Edits to an antibody Fv against an archaeal toxin-antitoxin repressor

The target was the cytotoxic translational repressor of an archaeal toxin-antitoxin stability system.

Target sequence: MFSVSLHPDVVKFLDRLAEPDRKRCVDVLKKLKEDPFTPRSGVDIKKLKGEKRVMYRLRIGDYRFEYFVEGNSVYVVEAFKRSRGYRK

Starting Fv, numbered sequentially along each chain: VH: QVQLVQSGAEVKKPGASVKVSCKGSGYTFRFFNIHWVRQAPGQRLEWIGEIDPSKGITYYNQKFKGRVTLTVDISASTAYMELSSLRSEDTAVYYCARARYYPLGGPGDGVWGQGTLVTVSS VL: DVVMTQSPLSLPVTPGEPASISCRSSQSLQGKLDGNGLNWYLQKPGQSPQLLIYGVSNRASGVPDRFSGSGSGTDFTLKISRVEAEDVGVYYCMQSLHYPHTFGQGTKVEIK

Predicted starting complex, target first:
């Protein structure tokens, strides 16, 4: 089992969310304890390219959480809401 | 093993400056804020400020208004605290501490440096 | 600044007996991740502070289960169910929700 820990900025981000969204994000983040690497149903993980340190992104609805893994610890370092992106 | 190792004790005169170093090892330095805390003899712990190495953002206790500067050297995994215009009441042990991440269940950790005694005397 | 007030400031204890330390904040520390800004530290004689409890009630790594934290809002408590000789030192509550972060006065726990 991995530990999952949130950077203080990520805690602030979650604290600003309405409770249903905050609870949903926390519940999905906790699923990284079992396997922080493998995408699976309800756990939308992507490995990020171009980073010196291997980084991952967890997607939860409109929210994104970026993390790295060090030993048995998952460190969630950044959180943001998906901006409305350009399509074609 | 995560460690914070601080520079040695300093003796300074009033009006001088001191710069304390805090070298981190055993972890990815840029992803963890470093806090600075001091303790004058027989007194409570007092938060000085913190620095986010990745963003270069600093937060300062206004009590030290303009006298404290926090910096980092990411390539050396080292944080620095500089305190200027020293007074006798600045005599204290100065600690660095790695910011705790908030654990989602299970134990968290706390890592502090060993402390640096700064003595300000005429 | 948020003022943190501890009680008692001196707590002589008999080994094997419970101990309780109160901490009160001048402003609410209720974060939406349930009290994440209230922490407890132990400073043993001659040592750096060590984290005992974070986020009101969560034990730090390696902290025995005889230590527990509780409370909400402005009122918090650290309990030691059975004090041991190694528990002597000064206990500090600390809030990390508001800037500047602030510590209580400390509670000196000693064996009588």
């Amino acid at each position: 089992m991995f530990s999952v820990s949130l950077h203080p900025d990520v805690v602030k981000f979650l604290d600003r969310l309405a409770e249903p969204d905050r609870k949903r994000c926390v519940d999905v983040l906790k699923k990284l304890k079992e396997d922080p690497f493998t995408p699976r149903s309800g756990v939308d993980i992507k490995k990020l390219k171009g980073e010196k340190r291997v980084m991952y992104r967890l997607r939860i609805g409109d929210y994104r959480f970026e993390y790295f893994v060090e030993g048995n610890s998952v460190y969630v370092v950044e959180a943001f809401k998906r901006s409305r992106g350009y399509r074609k | 093993q995560v460690q914070l190792v601080q520079s040695g004790a300093e003796v300074k005169k009033p009006g001088a400056s001191v710069k304390v170093s805090c070298k981190g090892s055993g972890y990815t330095f840029r992803f963890f804020n470093i806090h600075w805390v001091r303790q004058a003899p027989g007194q409570r712990l007092e938060w000085i400020g913190e620095i986010d190495p990745s963003k270069g953002i600093t937060y300062y206790n206004q009590k030290f208004k303009g006298r404290v500067t926090l910096t980092v050297d990411i390539s050396a995994s080292t944080a620095y605290m500089e305190l200027s215009s020293l007074r006798s009441e600045d005599t204290a042990v100065y600690y660095c501490a790695r910011a705790r991440y908030y654990p989602l269940g299970g134990p968290g950790d706390g890592v502090w440096g060993q402390g640096t005694l700064v003595t300000v005397s005429s | 600044d948020v003022v943190m007030t501890q009680s008692p400031l001196s707590l002589p204890v008999t080994p094997g007996e419970p101990a309780s330390i109160s901490c009160r904040s001048s402003q609410s520390l209720q974060g939406k991740l349930d009290g994440n800004g209230l922490n407890w530290y132990l400073q043993k004689p001659g040592q750096s502070p060590q984290l005992l409890i974070y986020g009101v009630s969560n034990r730090a790594s390696g902290v025995p289960d005889r230590f527990s934290g509780s409370g909400s809002g402005t009122d918090f408590t650290l309990k030691i169910s059975r004090v041991e000789a190694e528990d002597v030192g000064v206990y500090y509550c600390m809030q990390s929700l508001h800037y500047p972060h602030t510590f209580g006065q400390g509670t000196k726990v000693e064996i009588k």

All structures were predicted, and every effect on binding was judged from those models rather than measured.

1. The first mutant carried heavy-chain L104F in CDR-H3. Leu104 lay against target Leu6 and Lys30, and its backbone hydrogen-bonded to target Val4 and Lys33. With L104F, the Fv likely ranked below the baseline, here the starting design, in predicted binding. The ring kept both bonds and added contact with target Val4, Val26 and Leu29, but hydrogen bonds from heavy-chain Thr28 to target Glu70 and light-chain Leu33 to target Asp15 disappeared. The extra bulk may have shifted the whole Fv.

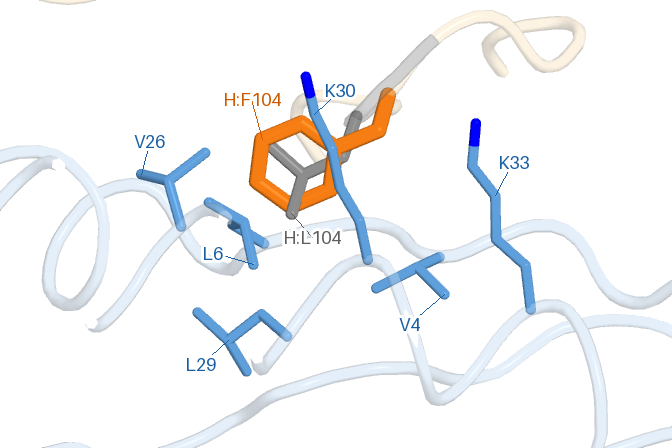
Heavy-chain L104F among target Val4, Leu6, Val26, Leu29 and Lys30, with the old side chain gray, the new one orange and the target blue. Dashes in these pictures mark polar contacts in a single prediction; the discussion ignores those that don't recur across predictions.

2. This mutant paired heavy-chain K55N and R100W. Lys55 in CDR-H2 formed a salt bridge with target Asp9, while Arg100 in CDR-H3 only grazed target Pro8. With these edits, the binder was predicted to grip the target far worse. No reliable complex emerged, so the lost charge pair and the bulky tryptophan both remained possible causes.

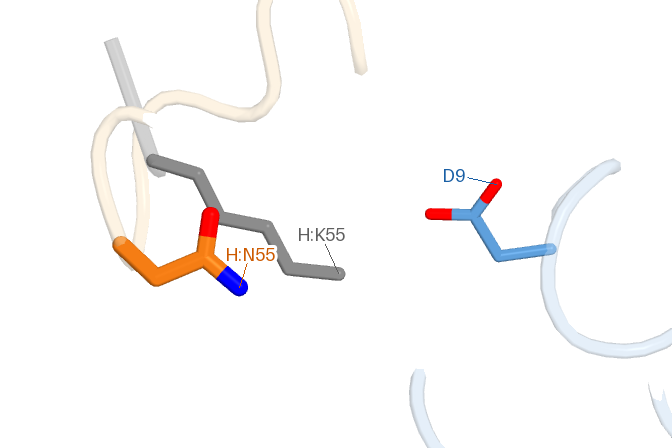
Heavy-chain K55N beside target Asp9.

3. Light-chain K32R and L33I altered CDR-L1. Lys32 rested against target Asp15 and Arg22; Leu33 touched target Val11, Leu14 and Arg22 and made a backbone hydrogen bond to Asp15. Within the binder, the two changes decreased its predicted affinity. Arg32 bonded to the Asp15 backbone but placed its positive charge near Arg22, while Ile33 kept the packing and lost the hydrogen bond. Either repulsion or the missing bond could have been responsible.

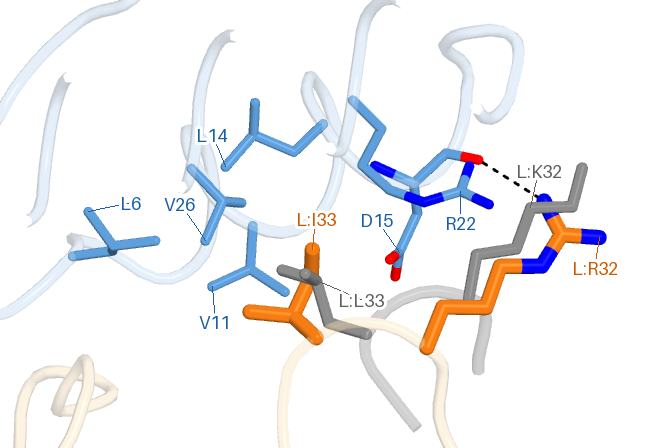
Light-chain K32R and L33I with target Val11, Leu14, Asp15 and Arg22.

4. Heavy-chain F31V shortened a CDR-H1 side chain that spanned target Arg53, Met55, Phe68 and Val77. The modelled interaction between the target and this mutant suffered. Val31 reached only Phe68, suggesting that this largely hydrophobic patch needed a broad ring to cover it.

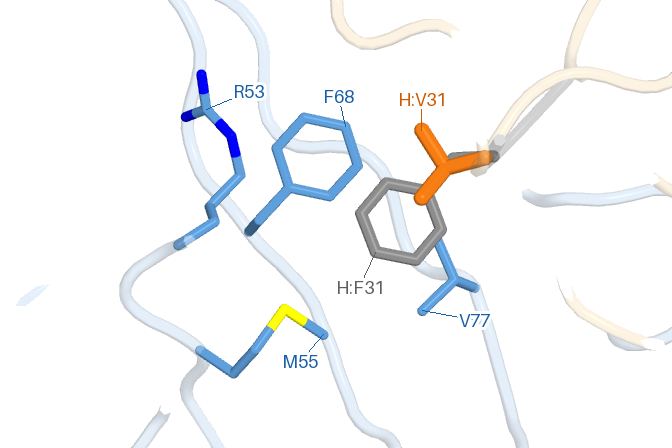
Heavy-chain F31V with target Arg53, Met55, Phe68 and Val77.

5. Heavy-chain F32V came with light-chain Y99D. Phe32 in CDR-H1 leaned on target Tyr75, and Tyr99 in CDR-L3 brushed target Lys12. Put simply, the pair was expected to make the binder stick far less tightly. The Fv could not be placed with confidence. Loss of the aromatic contact with Tyr75 was a plausible cause, but could not be separated from the new light-chain charge.

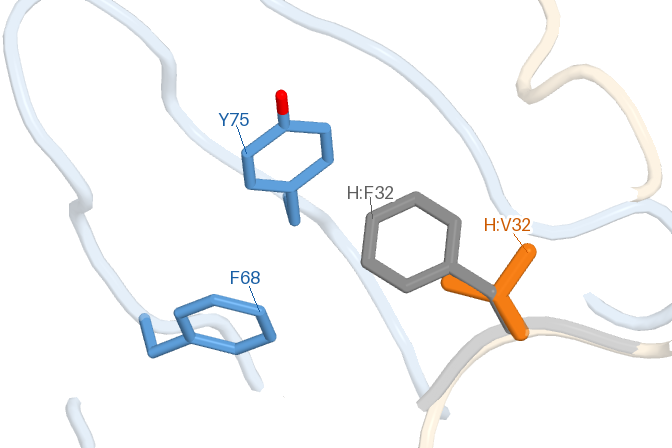
Heavy-chain F32V near target Phe68 and Tyr75.

6. Heavy-chain Y101F and L104W both fell in CDR-H3. Tyr101 contacted target Ser5, Leu6, His7, Tyr75 and Val77, and Leu104 sat against target Leu6 and Lys30. With both edits, the Fv likely fell below the baseline as a binder, according to the prediction. Phe101 kept the same neighbours. Trp104 added packing with target Val4, Val26 and Leu29 but lost the backbone bond to target Lys33. As with L104F, a ring may have fitted poorly despite touching more, although the missing Tyr101 hydroxyl could also have mattered.

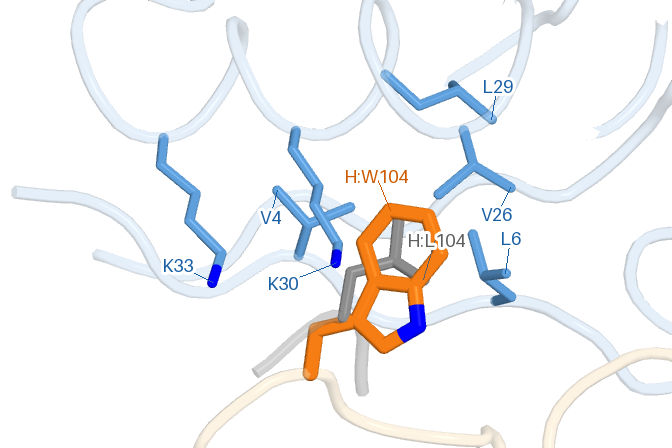
Heavy-chain L104W among target Val4, Leu6, Val26, Leu29, Lys30 and Lys33.

7. Heavy-chain F32I and K55Y replaced the ring against target Tyr75 and the lysine paired with target Asp9. With these edits, the binder's computed grip was far worse, and there was no trustworthy arrangement to inspect. Both positions had appeared in earlier large losses, hinting that the ring and the charge mattered, but neither had been edited alone.

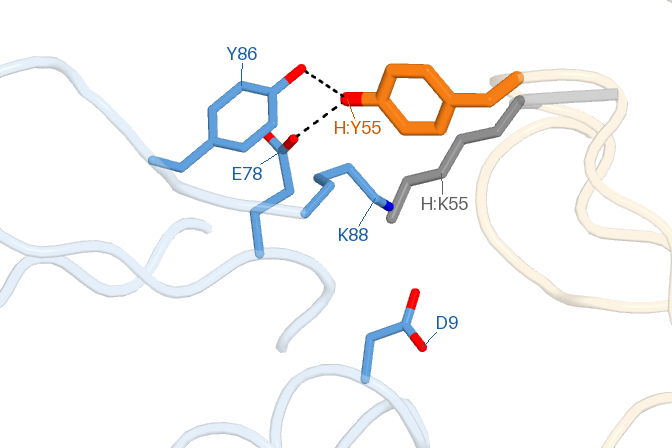
Heavy-chain K55Y with target Asp9, Glu78, Tyr86 and Lys88.

8. Heavy-chain P103L changed a CDR-H3 proline that only skimmed target Val4 and Ser5. This change sharply decreased the binder's predicted affinity and left its placement uncertain. Proline restricts the backbone, so it may have held its neighbours, Tyr102 and Leu104, in position for their backbone hydrogen bonds with target Leu6 and Val4.

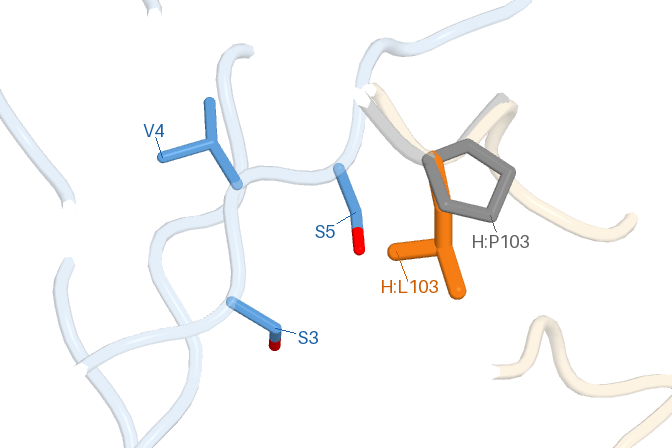
Heavy-chain P103L beside target Ser3, Val4 and Ser5.

9. Heavy-chain D52Y replaced a CDR-H2 aspartate lying close to another negative charge, target Asp9. The predicted interaction benefited, and this mutant became the baseline. Tyr52 settled against target His7, which also gained a hydrogen bond with heavy-chain Asn33. Farther away, heavy-chain Thr28 reached target Phe68, and light-chain Leu33 traded target Val11 for Val26. The gain probably came from exchanging charge repulsion for ring packing.

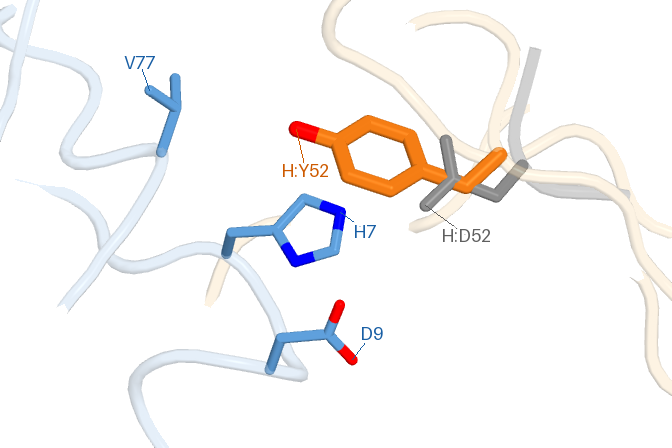
Heavy-chain D52Y with target His7, Asp9 and Val77.

10. Heavy-chain Y52M and P103L removed the new ring against target His7 and the proline near target Val4 and Ser5. In short, the edits were predicted to make the binder stick much less tightly. No dependable complex was obtained. P103L had done the same alone, so this mutant revealed little about methionine at position 52.

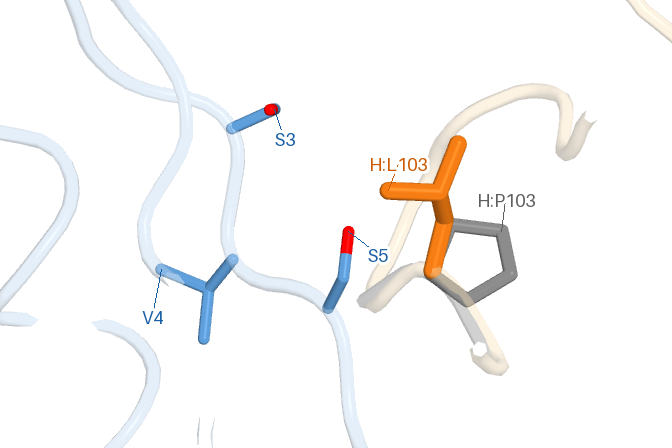
Heavy-chain P103L alongside target Ser3, Val4 and Ser5.

11. Heavy-chain Y27R and T28M changed adjacent CDR-H1 residues. Tyr27 scarcely met target Glu70, whereas Thr28 hydrogen-bonded to target Arg53 and Glu70 and lay against Arg53 and Phe68. With this pair, the Fv likely ranked below the baseline in modelled binding. Arg27 formed a salt bridge with Glu70, and Met28 kept the packing but none of the hydrogen bonds. The new charge pair apparently did not make up for threonine's polar contacts.

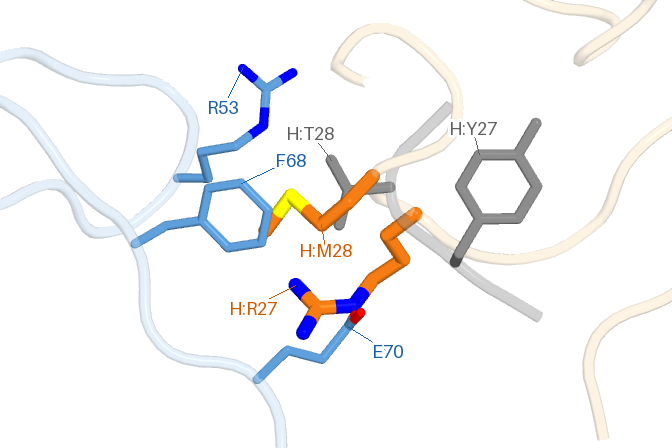
Heavy-chain Y27R and T28M with target Arg53, Phe68 and Glu70.

12. Heavy-chain L104Y returned to the leucine that touched target Leu6 and Lys30 and bonded through its backbone to target Val4 and Lys33. With L104Y, the binder was expected to grip worse. Tyr104 added packing and a hydrogen bond to the backbone of target Val26, but both original backbone bonds vanished, as did the bonds from heavy-chain Thr28 to target Glu70. All three aromatic replacements had thus accompanied lost hydrogen bonds, consistent with a site better sized for leucine.

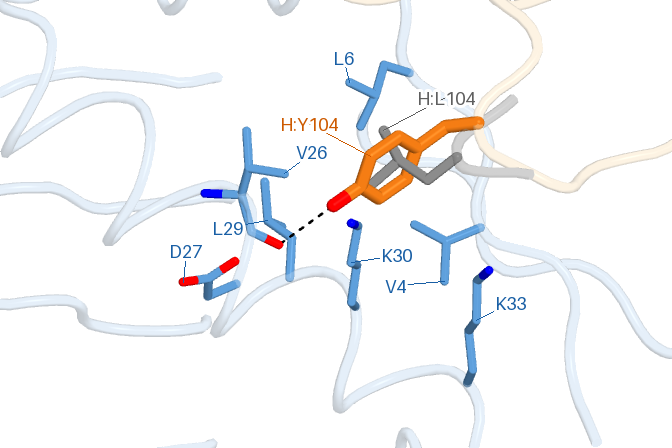
Heavy-chain L104Y among target Val4, Leu6, Val26, Lys30 and Lys33.

13. Heavy-chain P107H was combined with light-chain K32G. Pro107 in CDR-H3 had no lasting contact with the target, while Lys32 lay against target Asp15 and the like-charged Arg22. Together the changes increased the binder's predicted affinity, and both joined D52Y in the baseline. His107 also made no steady contact, and Gly32 only grazed Asp15. Relief of repulsion from Arg22 would fit the earlier mutant containing K32R, although an indirect effect of His107 remained possible.

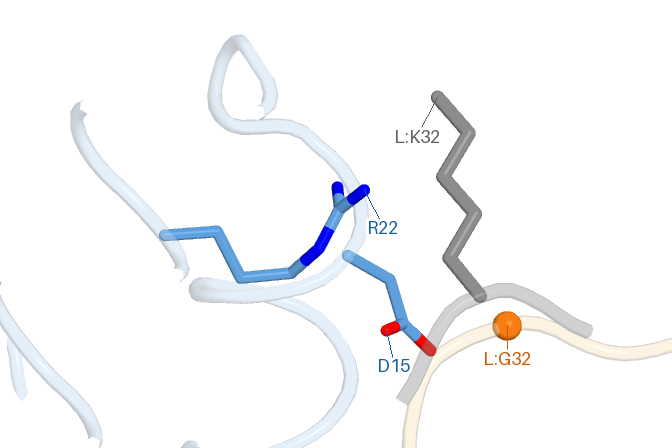
Light-chain K32G beside target Asp15 and Arg22.

14. Heavy-chain F31Y and Y101E altered two rings. Phe31 covered target Met55, Phe68 and Val77, and Tyr101 lay across target Ser5, Leu6, His7, Tyr75 and Val77. The computed interaction with this mutant suffered greatly. Tyr31 preserved its contacts, but Glu101 retained only Ser5, and heavy-chain Leu104 lost its backbone bond to target Lys33. Putting a carboxylate in place of a ring on this partly hydrophobic surface was the likelier cause.

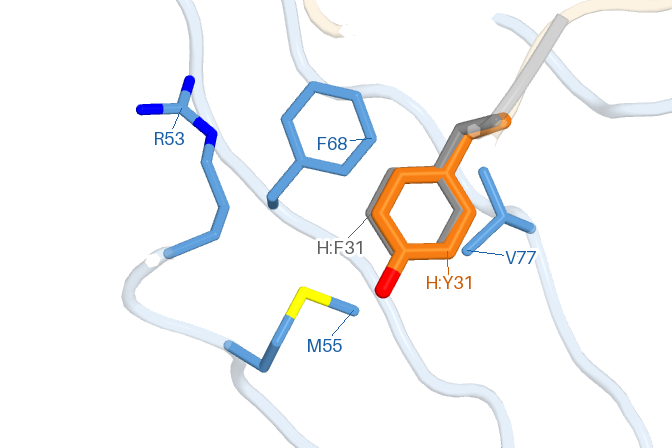
Heavy-chain F31Y with target Arg53, Met55, Phe68 and Val77.

15. Heavy-chain F31Y was next paired with heavy-chain I57R. Phe31 again covered target Met55, Phe68 and Val77, while Ile57 in CDR-H2 had no consistent partner. Put simply, these edits were predicted to make the binder stick more tightly, and both were kept. Tyr31 held the same patch, and Arg57 formed a salt bridge with target Asp9. That bridge was the more evident explanation, though neither edit was tested alone. The result also pointed to Y101E as the source of the preceding loss.

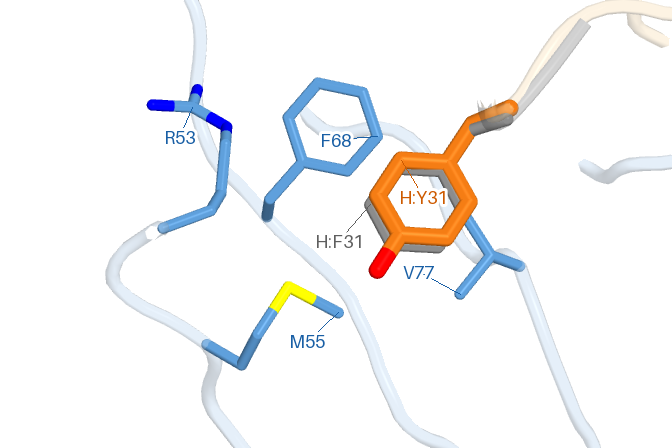
Heavy-chain F31Y near target Arg53, Met55, Phe68 and Val77.

The best design carried heavy-chain F31Y, D52Y, I57R and P107H with light-chain K32G. It ranked far above the start in predicted binding, and its interface was modelled with confidence.

Final Fv: VH: QVQLVQSGAEVKKPGASVKVSCKGSGYTFRYFNIHWVRQAPGQRLEWIGEIYPSKGRTYYNQKFKGRVTLTVDISASTAYMELSSLRSEDTAVYYCARARYYPLGGHGDGVWGQGTLVTVSS VL: DVVMTQSPLSLPVTPGEPASISCRSSQSLQGGLDGNGLNWYLQKPGQSPQLLIYGVSNRASGVPDRFSGSGSGTDFTLKISRVEAEDVGVYYCMQSLHYPHTFGQGTKVEIK

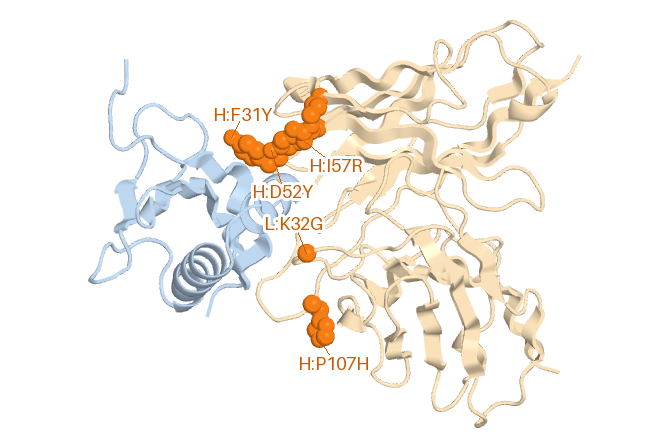
The whole final complex, with the target pale blue, the binder pale orange and the side chains that differ from the start as orange spheres.

Overall, the predictions favored a heavy-chain CDR-H3 that paired its backbone with target Val4 and Leu6 through Leu104 and Tyr102, with proline between them and tyrosine at 101. In heavy-chain CDR-H1, they favored hydrogen-bonding threonine at 28 beside target Glu70, an aromatic ring at 31 over target Met55, Phe68 and Val77, and probably phenylalanine at 32 against target Tyr75. Heavy-chain CDR-H2 did best with tyrosine at 52 against target His7 and with positive charges facing the target's acids: in the final model, Arg57 paired with Asp9 and Lys55 with Glu78. Light-chain Leu33 held target Leu14 and Asp15, apparently best with a small, uncharged neighbour at 32.

The predictions argued against aromatic bulk at heavy-chain 104, replacing heavy-chain Pro103, shrinking the ring at heavy-chain 31, and acidic residues at heavy-chain 52 or 101. With less certainty, they also disfavored a positive charge at light-chain 32, next to target Arg22.